Nanobody replacements against a bacterial methyltransferase DNA-binding domain

The target is a bacterial protein containing a methylated-DNA-[protein]-cysteine S-methyltransferase DNA-binding domain, and the sequence may cover just that domain. Its site spans helices and loops, mixing charged side chains with aromatics and leucines.

Target sequence: MQPFTRAVIEQIKSIPPGKVMTYGGVAAAAGSPRAARQVVRILHSMSAKYELPWHRVVNAKGEIALHDDESRFLQQSLLEDEGVEIGIGGRIDLAVYGI

Starting nanobody: QVQLQESGGGLVQAGGSLRLTCALSERAERIQFYGWFRQPPGKEREFVASLYWSGSEKHYTDSVKGRFTISRDNAENTLYLQMNSLKTEDTAVYYCAAVKKSEDPEQGIQTYWGQGTQVTVSS

Co-folded model of the target and the binder:
Amino acid sequence: MQPFTRAVIEQIKSIPPGKVMTYGGVAAAAGSPRAARQVVRILHSMSAKYELPWHRVVNAKGEIALHDDESRFLQQSLLEDEGVEIGIGGRIDLAVYGI
Amino acid sequence: QVQLQESGGGLVQAGGSLRLTCALSERAERIQFYGWFRQPPGKEREFVASLYWSGSEKHYTDSVKGRFTISRDNAENTLYLQMNSLKTEDTAVYYCAAVKKSEDPEQGIQTYWGQGTQVTVSS
């Protein structure tokens, strides 16, 4: 496993309930600030094996990036149960919930 | 495509028990996450319980902790929700959900929902 991939997995597993990180924030914390797209691909390929809390990762606007209604609704419900407020326009306040 | 079918709902007195079953109609590879959700009358669908594929991580909403248990049977490809000490506020349509890796690598996940089963808890 590449060192960056391991670091991304560790960062995502460490996101506590009620908090979120952005894809770019995970990339930066894992040592490659420009690698947000690679974080998306690591979530795609590794979430099952490592049981990653994929629902705690959002885009730079604080929005759920999933395209289909079924998956957006699922992620929103999981975050709301953890105490994350989803604001007007589907945005999460990253100053409050971001890490 | 994964199809999910809930069963086991019905009318029960407060303090009673029900066991909900969610059958996957065909074997689904790489289901990574299972969930139970409910929609109370006049409210939005809300989280109840979840289970990661390994069974090592189980999560429950606060109002059901100690009363509800999520589990699954790999051999039967079935998800369960054991609901004990039921309260009138547990009245809702209950939905199961399954999450797998999306076919689109830029998307992450793909989610499948069942059609729901009604649970009514009478006082």

Numbering runs sequentially along each chain, without an antibody scheme. All structures are computed, and every verdict on binding is a prediction from a modelled interface rather than a measurement. Each mutant is built from and compared with the working design, meaning the best so far.

1. The nanobody's Gln107 to Ser, in CDR3. The glutamine rests on target Leu66 and His67 and hydrogen-bonds to His67 and Asp68. The predicted loss is large. Serine holds no lasting contact, probably because it is too short to reach this loop.

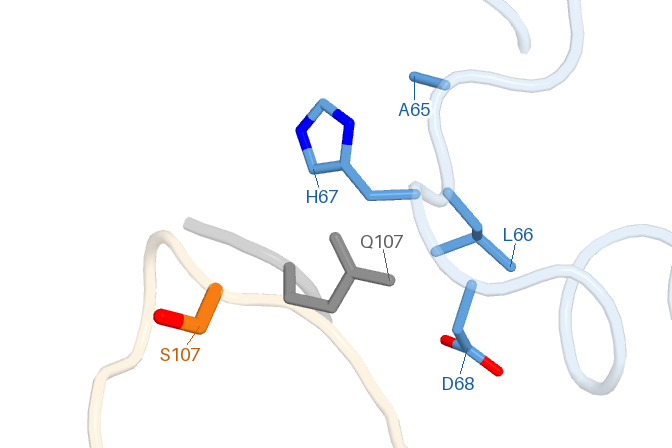
Gln107 to Ser beside target Ala65 to Asp68, with the old side chain gray, the new one orange and target residues blue. Throughout, dashed lines are the polar contacts of just the one model drawn; some don't hold up in repeat predictions, and the text doesn't count them.

2. Ser102 to Ala, in CDR3, where the backbone hydrogen-bonds to target His44. This is predicted to be harmless, though no gain, so Ser102 stays. Alanine keeps the backbone bond, suggesting the hydroxyl is dispensable. Elsewhere, binder Gln107 loses touch with target Leu66, and binder Trp113 drops its hydrogen bond to target Glu70.

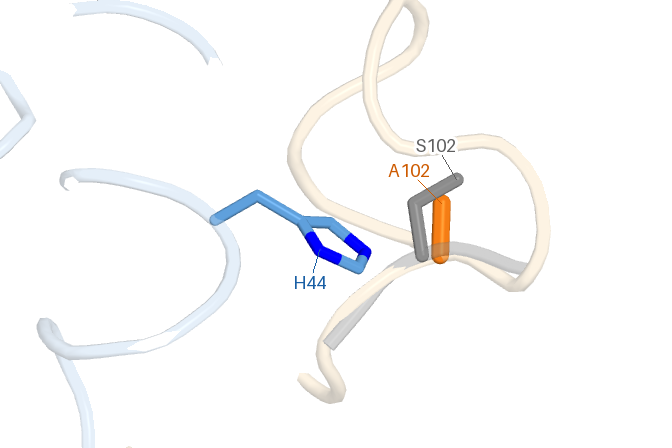
Ser102 to Ala beside target His44.

3. Tyr52 to Ser, in CDR2. The ring lies against target Glu51. The modelled interface deteriorates sharply, and the nanobody has no reliable placement. Serine likely cannot supply the ring's broad packing surface.

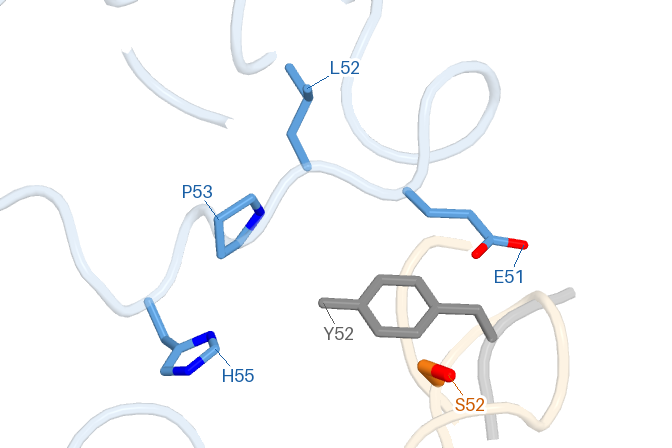
Tyr52 to Ser near target Glu51, Leu52, Pro53 and His55.

4. Tyr52 to Arg, with Pro105 to Arg in CDR3. The originals contact target Glu51 and His44, respectively. The pair is predicted to be very harmful, leaving the binding mode uncertain. Losing either the aromatic ring or proline's backbone restraint could be responsible.

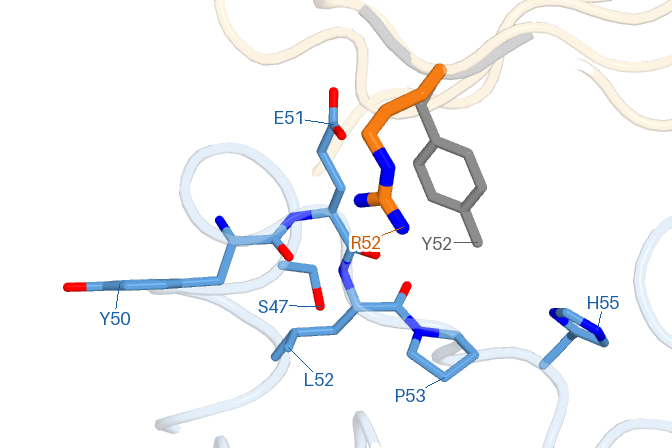
Tyr52 to Arg, laid onto the earlier design's pose, near target Ser47, Glu51 and His55.

5. Gly55 to Val in CDR2, with Glu106 to Ile in CDR3. The glycine has no consistent target contact, while the glutamate forms salt bridges with target Arg37 and Arg41. The mutant is far inferior by the score and lacks a dependable docking. Isoleucine cannot pair with those charges, but valine might also strain CDR2.

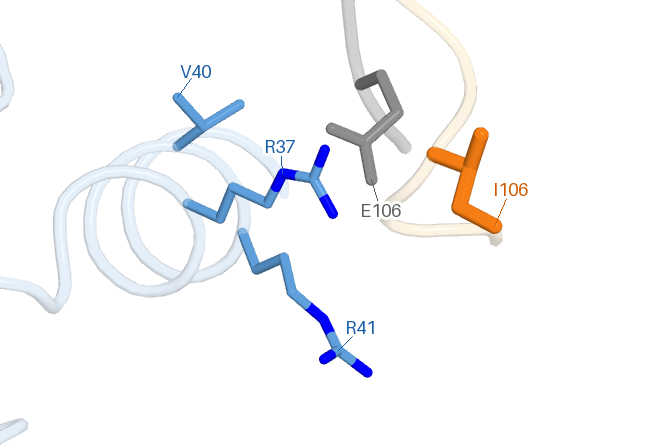
Glu106 to Ile beside target Arg37, Val40 and Arg41.

6. Lys101 to Arg and Gly108 to Ser, both in CDR3. The lysine leans on target His44, which the glycine only grazes. The modelled interface improves, and both replacements enter the working design. Arg101 keeps the His44 contact, Ser108 settles against target Leu43, and binder Gln32 gains a hydrogen bond to the target's Ala48 backbone. A closer fit along this helix may explain the gain, but neither replacement can be credited alone.

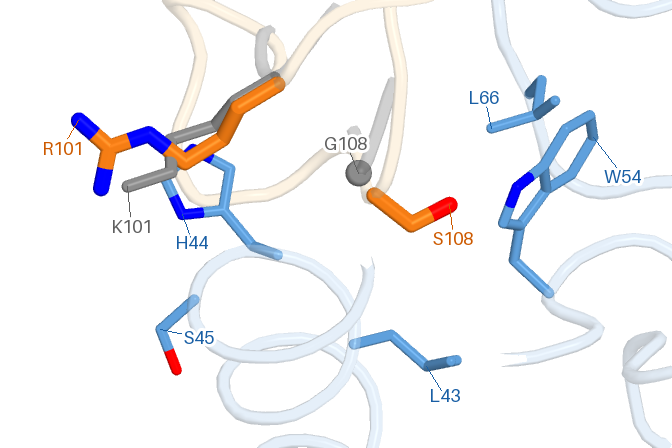
Lys101 to Arg and Gly108 to Ser among target Leu43, His44, Ser45, Trp54 and Leu66.

7. Ser54 to Thr, in CDR2. The serine hydrogen-bonds to target Glu51 through both backbone and side chain. A large predicted loss follows, with no trustworthy model of the complex. Threonine retains a hydroxyl, so its branching may be what disturbs the loop.

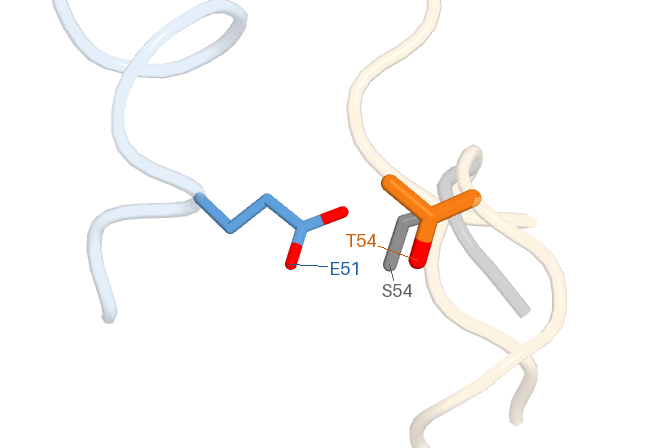
Ser54 to Thr, laid onto the earlier design's pose, beside target Glu51.

8. Pro105 to Leu and Gln107 to Arg. The proline now only brushes target Val40, Arg41 and His44, while the glutamine packs against target Leu66 and His67 and hydrogen-bonds to the latter. This mutant is expected to be a much weaker binder, and its placement is unresolved. Arginine may fit glutamine's niche poorly, though removing proline could also loosen CDR3.

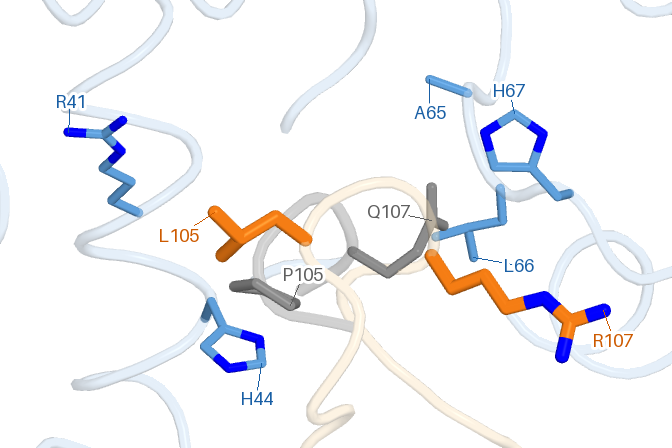
Pro105 to Leu and Gln107 to Arg near target Arg41, His44 and Ala65 to His67.

9. Ser102 to Leu, at the backbone bond to target His44. The replacement is predicted to be severely harmful, and no convincing binding mode emerges. Since alanine is tolerated, bulk is a likelier problem than the missing hydroxyl.

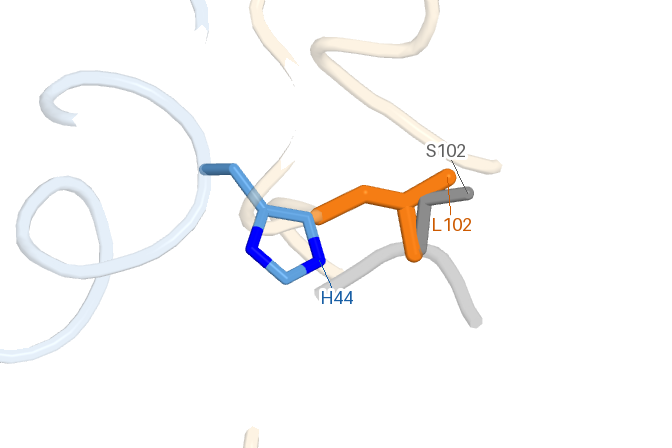
Ser102 to Leu, laid onto the earlier design's pose, beside target His44.

10. Tyr52 to Lys, replacing the ring that rests on target Glu51. The modelled interface deteriorates badly, with no settled orientation. A nearby glutamate does not guarantee a salt bridge: together with the serine and arginine mutants, this suggests the position needs the ring's shape.

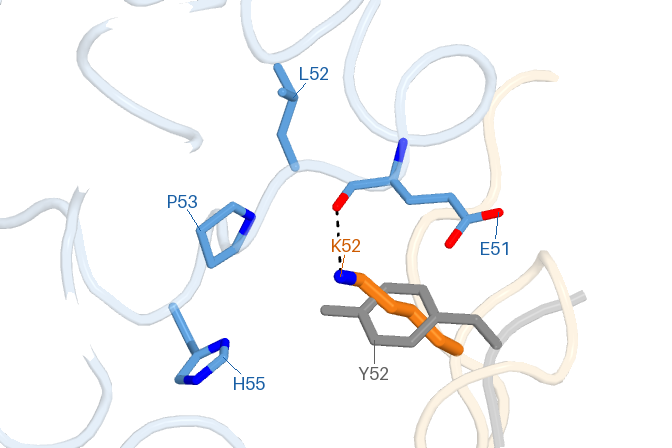
Tyr52 to Lys near target Glu51, Leu52, Pro53 and His55.

11. Thr111 to Ala, in CDR3. The threonine touches target Glu70, Ser71 and Leu74, and hydrogen-bonds to Ser71 through backbone and side chain. The change is predicted to be helpful and joins the working design. Alanine keeps the backbone bond and the packing with Ser71 and Leu74. Binder Gln110 gains a hydrogen bond to target Asp68, while binder Trp53 now meets target Glu51 and bonds to the Ala48 backbone. A smaller side chain may let the whole nanobody seat better.

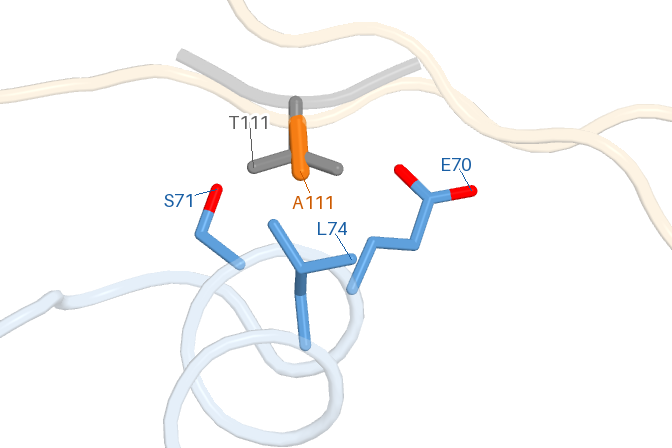
Thr111 to Ala beside target Glu70, Ser71 and Leu74.

12. Ser102 to Phe and Glu106 to Trp. The originals provide the backbone bond to target His44 and the salt bridges to target Arg37 and Arg41. The result is a steep predicted loss, without a credible docking. Crowding at 102 and lost charge pairing at 106 are both plausible causes.

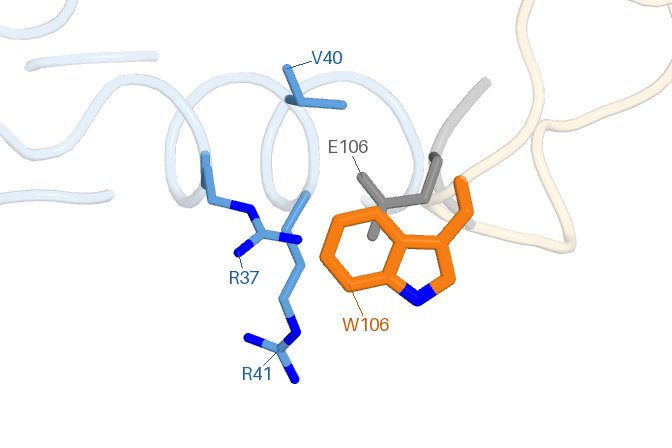
Glu106 to Trp beside target Arg37, Val40 and Arg41.

13. Gln107 to His. The glutamine now hydrogen-bonds to the target backbone at Ala65 and His67 and to the His67 side chain, besides packing against Leu66 and His67. The mutant is inferior by the score. Histidine preserves the packing but none of the hydrogen bonds, so this spot probably needs both glutamine's reach and its amide.

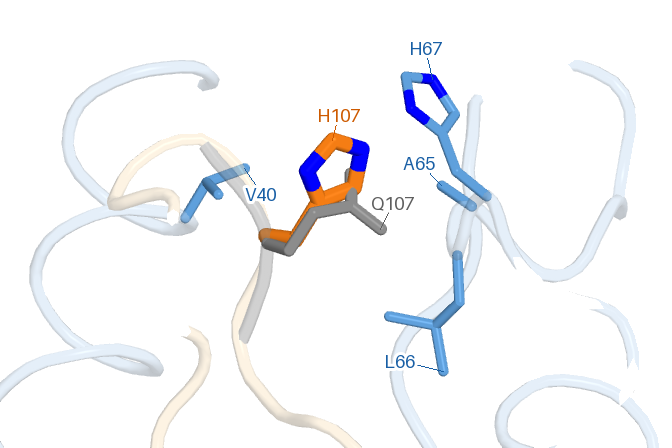
Gln107 to His near target Val40, Ala65, Leu66 and His67.

14. Ser102 to Asn, again where the backbone bonds to target His44. The modelled interface deteriorates greatly, and the complex is poorly defined. Polar asparagine fares as badly as leucine, which points to size as the limit.

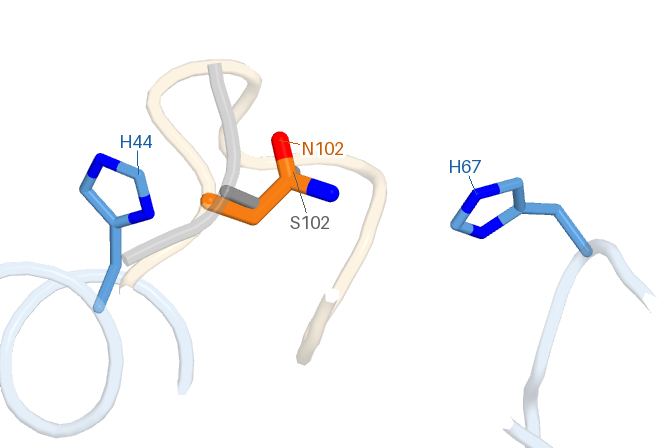
Ser102 to Asn near target His44 and His67.

15. Ser54 to Val, at the serine hydrogen-bonded to target Glu51. The mutant is expected to be a weaker binder. Valine keeps the backbone bond but trades the side-chain bond for packing, and binder Gly55 adds a backbone bond to Glu51. However, binder Trp53 loses target Ala48 and Glu51, and binder Phe33 loses target Trp54. Branching may again shift the loop, though the contacts do not explain why threonine fares worse.

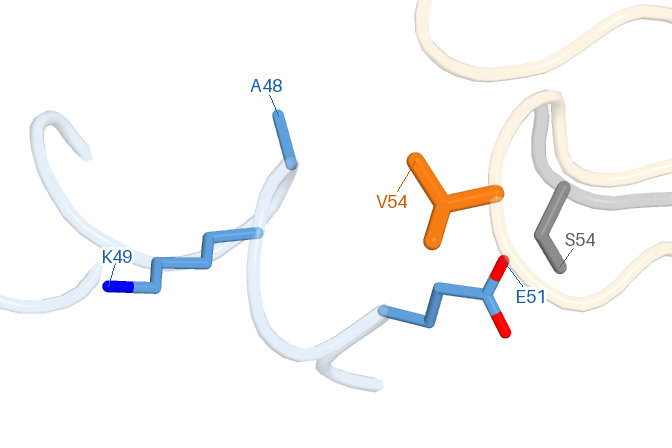
Ser54 to Val near target Ala48, Lys49 and Glu51.

16. Ala111 to Leu. The alanine sits against target Ser71 and Leu74, with a backbone bond to Ser71. This is predicted to be very harmful, and the nanobody finds no reliable position. The order of alanine, then threonine, then leucine suggests little room against this helix.

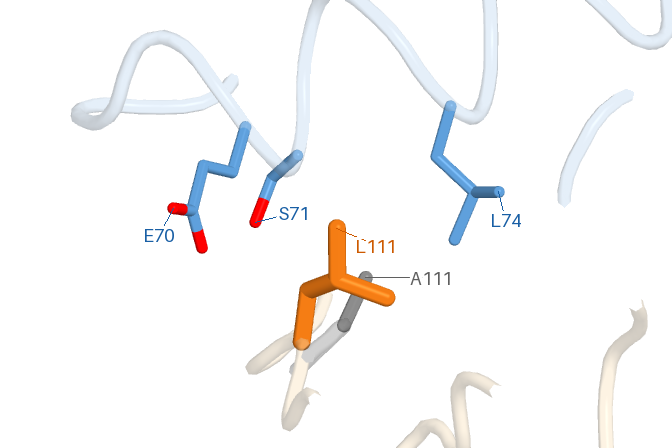
Ala111 to Leu beside target Glu70, Ser71 and Leu74.

17. Ser56 to Gly in CDR2, with Ser102 to Asn. Ser56 now only skims target Glu51, and Ser102 makes its backbone bond to target His44. The mutant is far inferior by the score, with an uncertain binding mode. Asn102 alone gives a similar loss, so little can be concluded about the glycine.

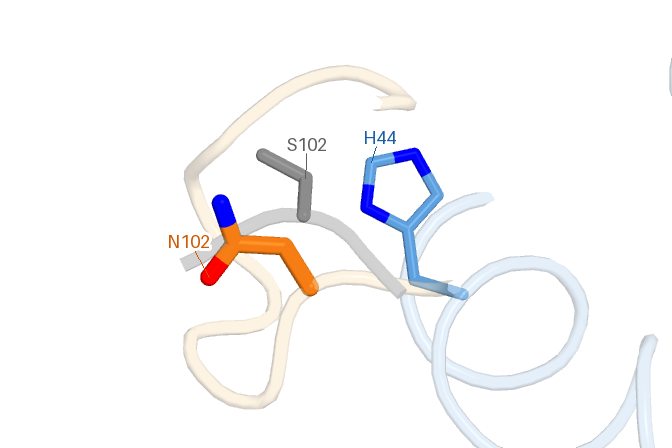
Ser102 to Asn beside target His44.

The best design is mutant 11, carrying Lys101 to Arg, Gly108 to Ser and Thr111 to Ala. It is far superior to the start by the score, and its interface is modelled with confidence.

Final sequence: QVQLQESGGGLVQAGGSLRLTCALSERAERIQFYGWFRQPPGKEREFVASLYWSGSEKHYTDSVKGRFTISRDNAENTLYLQMNSLKTEDTAVYYCAAVKRSEDPEQSIQAYWGQGTQVTVSS

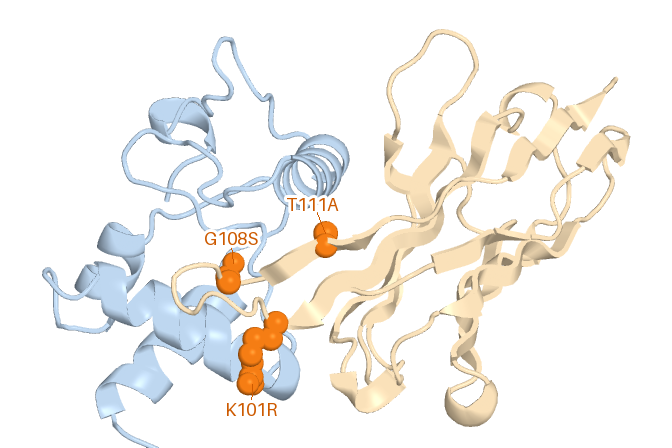
The final complex, with the target pale blue, the nanobody pale orange and side chains that differ from the start as orange spheres.

For this target, the predictions favor a binder with Tyr52 and unbranched Ser54 against target Glu51, and with Gln107 hydrogen-bonding into the target's Ala65 to His67 loop. They favor small side chains where the binder's backbone meets the target: serine or alanine at 102 by His44, and alanine at 111 by Ser71. Arg101 and Ser108 are favored as a pair along target Leu43 and His44. Keeping Glu106 opposite target Arg37 and Arg41, and Pro105 beside it, looks prudent, although neither is ever changed alone.

The model also has binder Phe33, Phe37, Phe47, Val99, Ile109 and Trp113 covering a hydrophobic surface formed by target Trp54, Leu66, Phe73, Leu74 and Leu78, but none of these positions is varied. The predictions argue against bulk at binder positions 102 and 111, branching at 54, swapping the ring at 52 for a small or basic side chain, and giving up the amide at 107.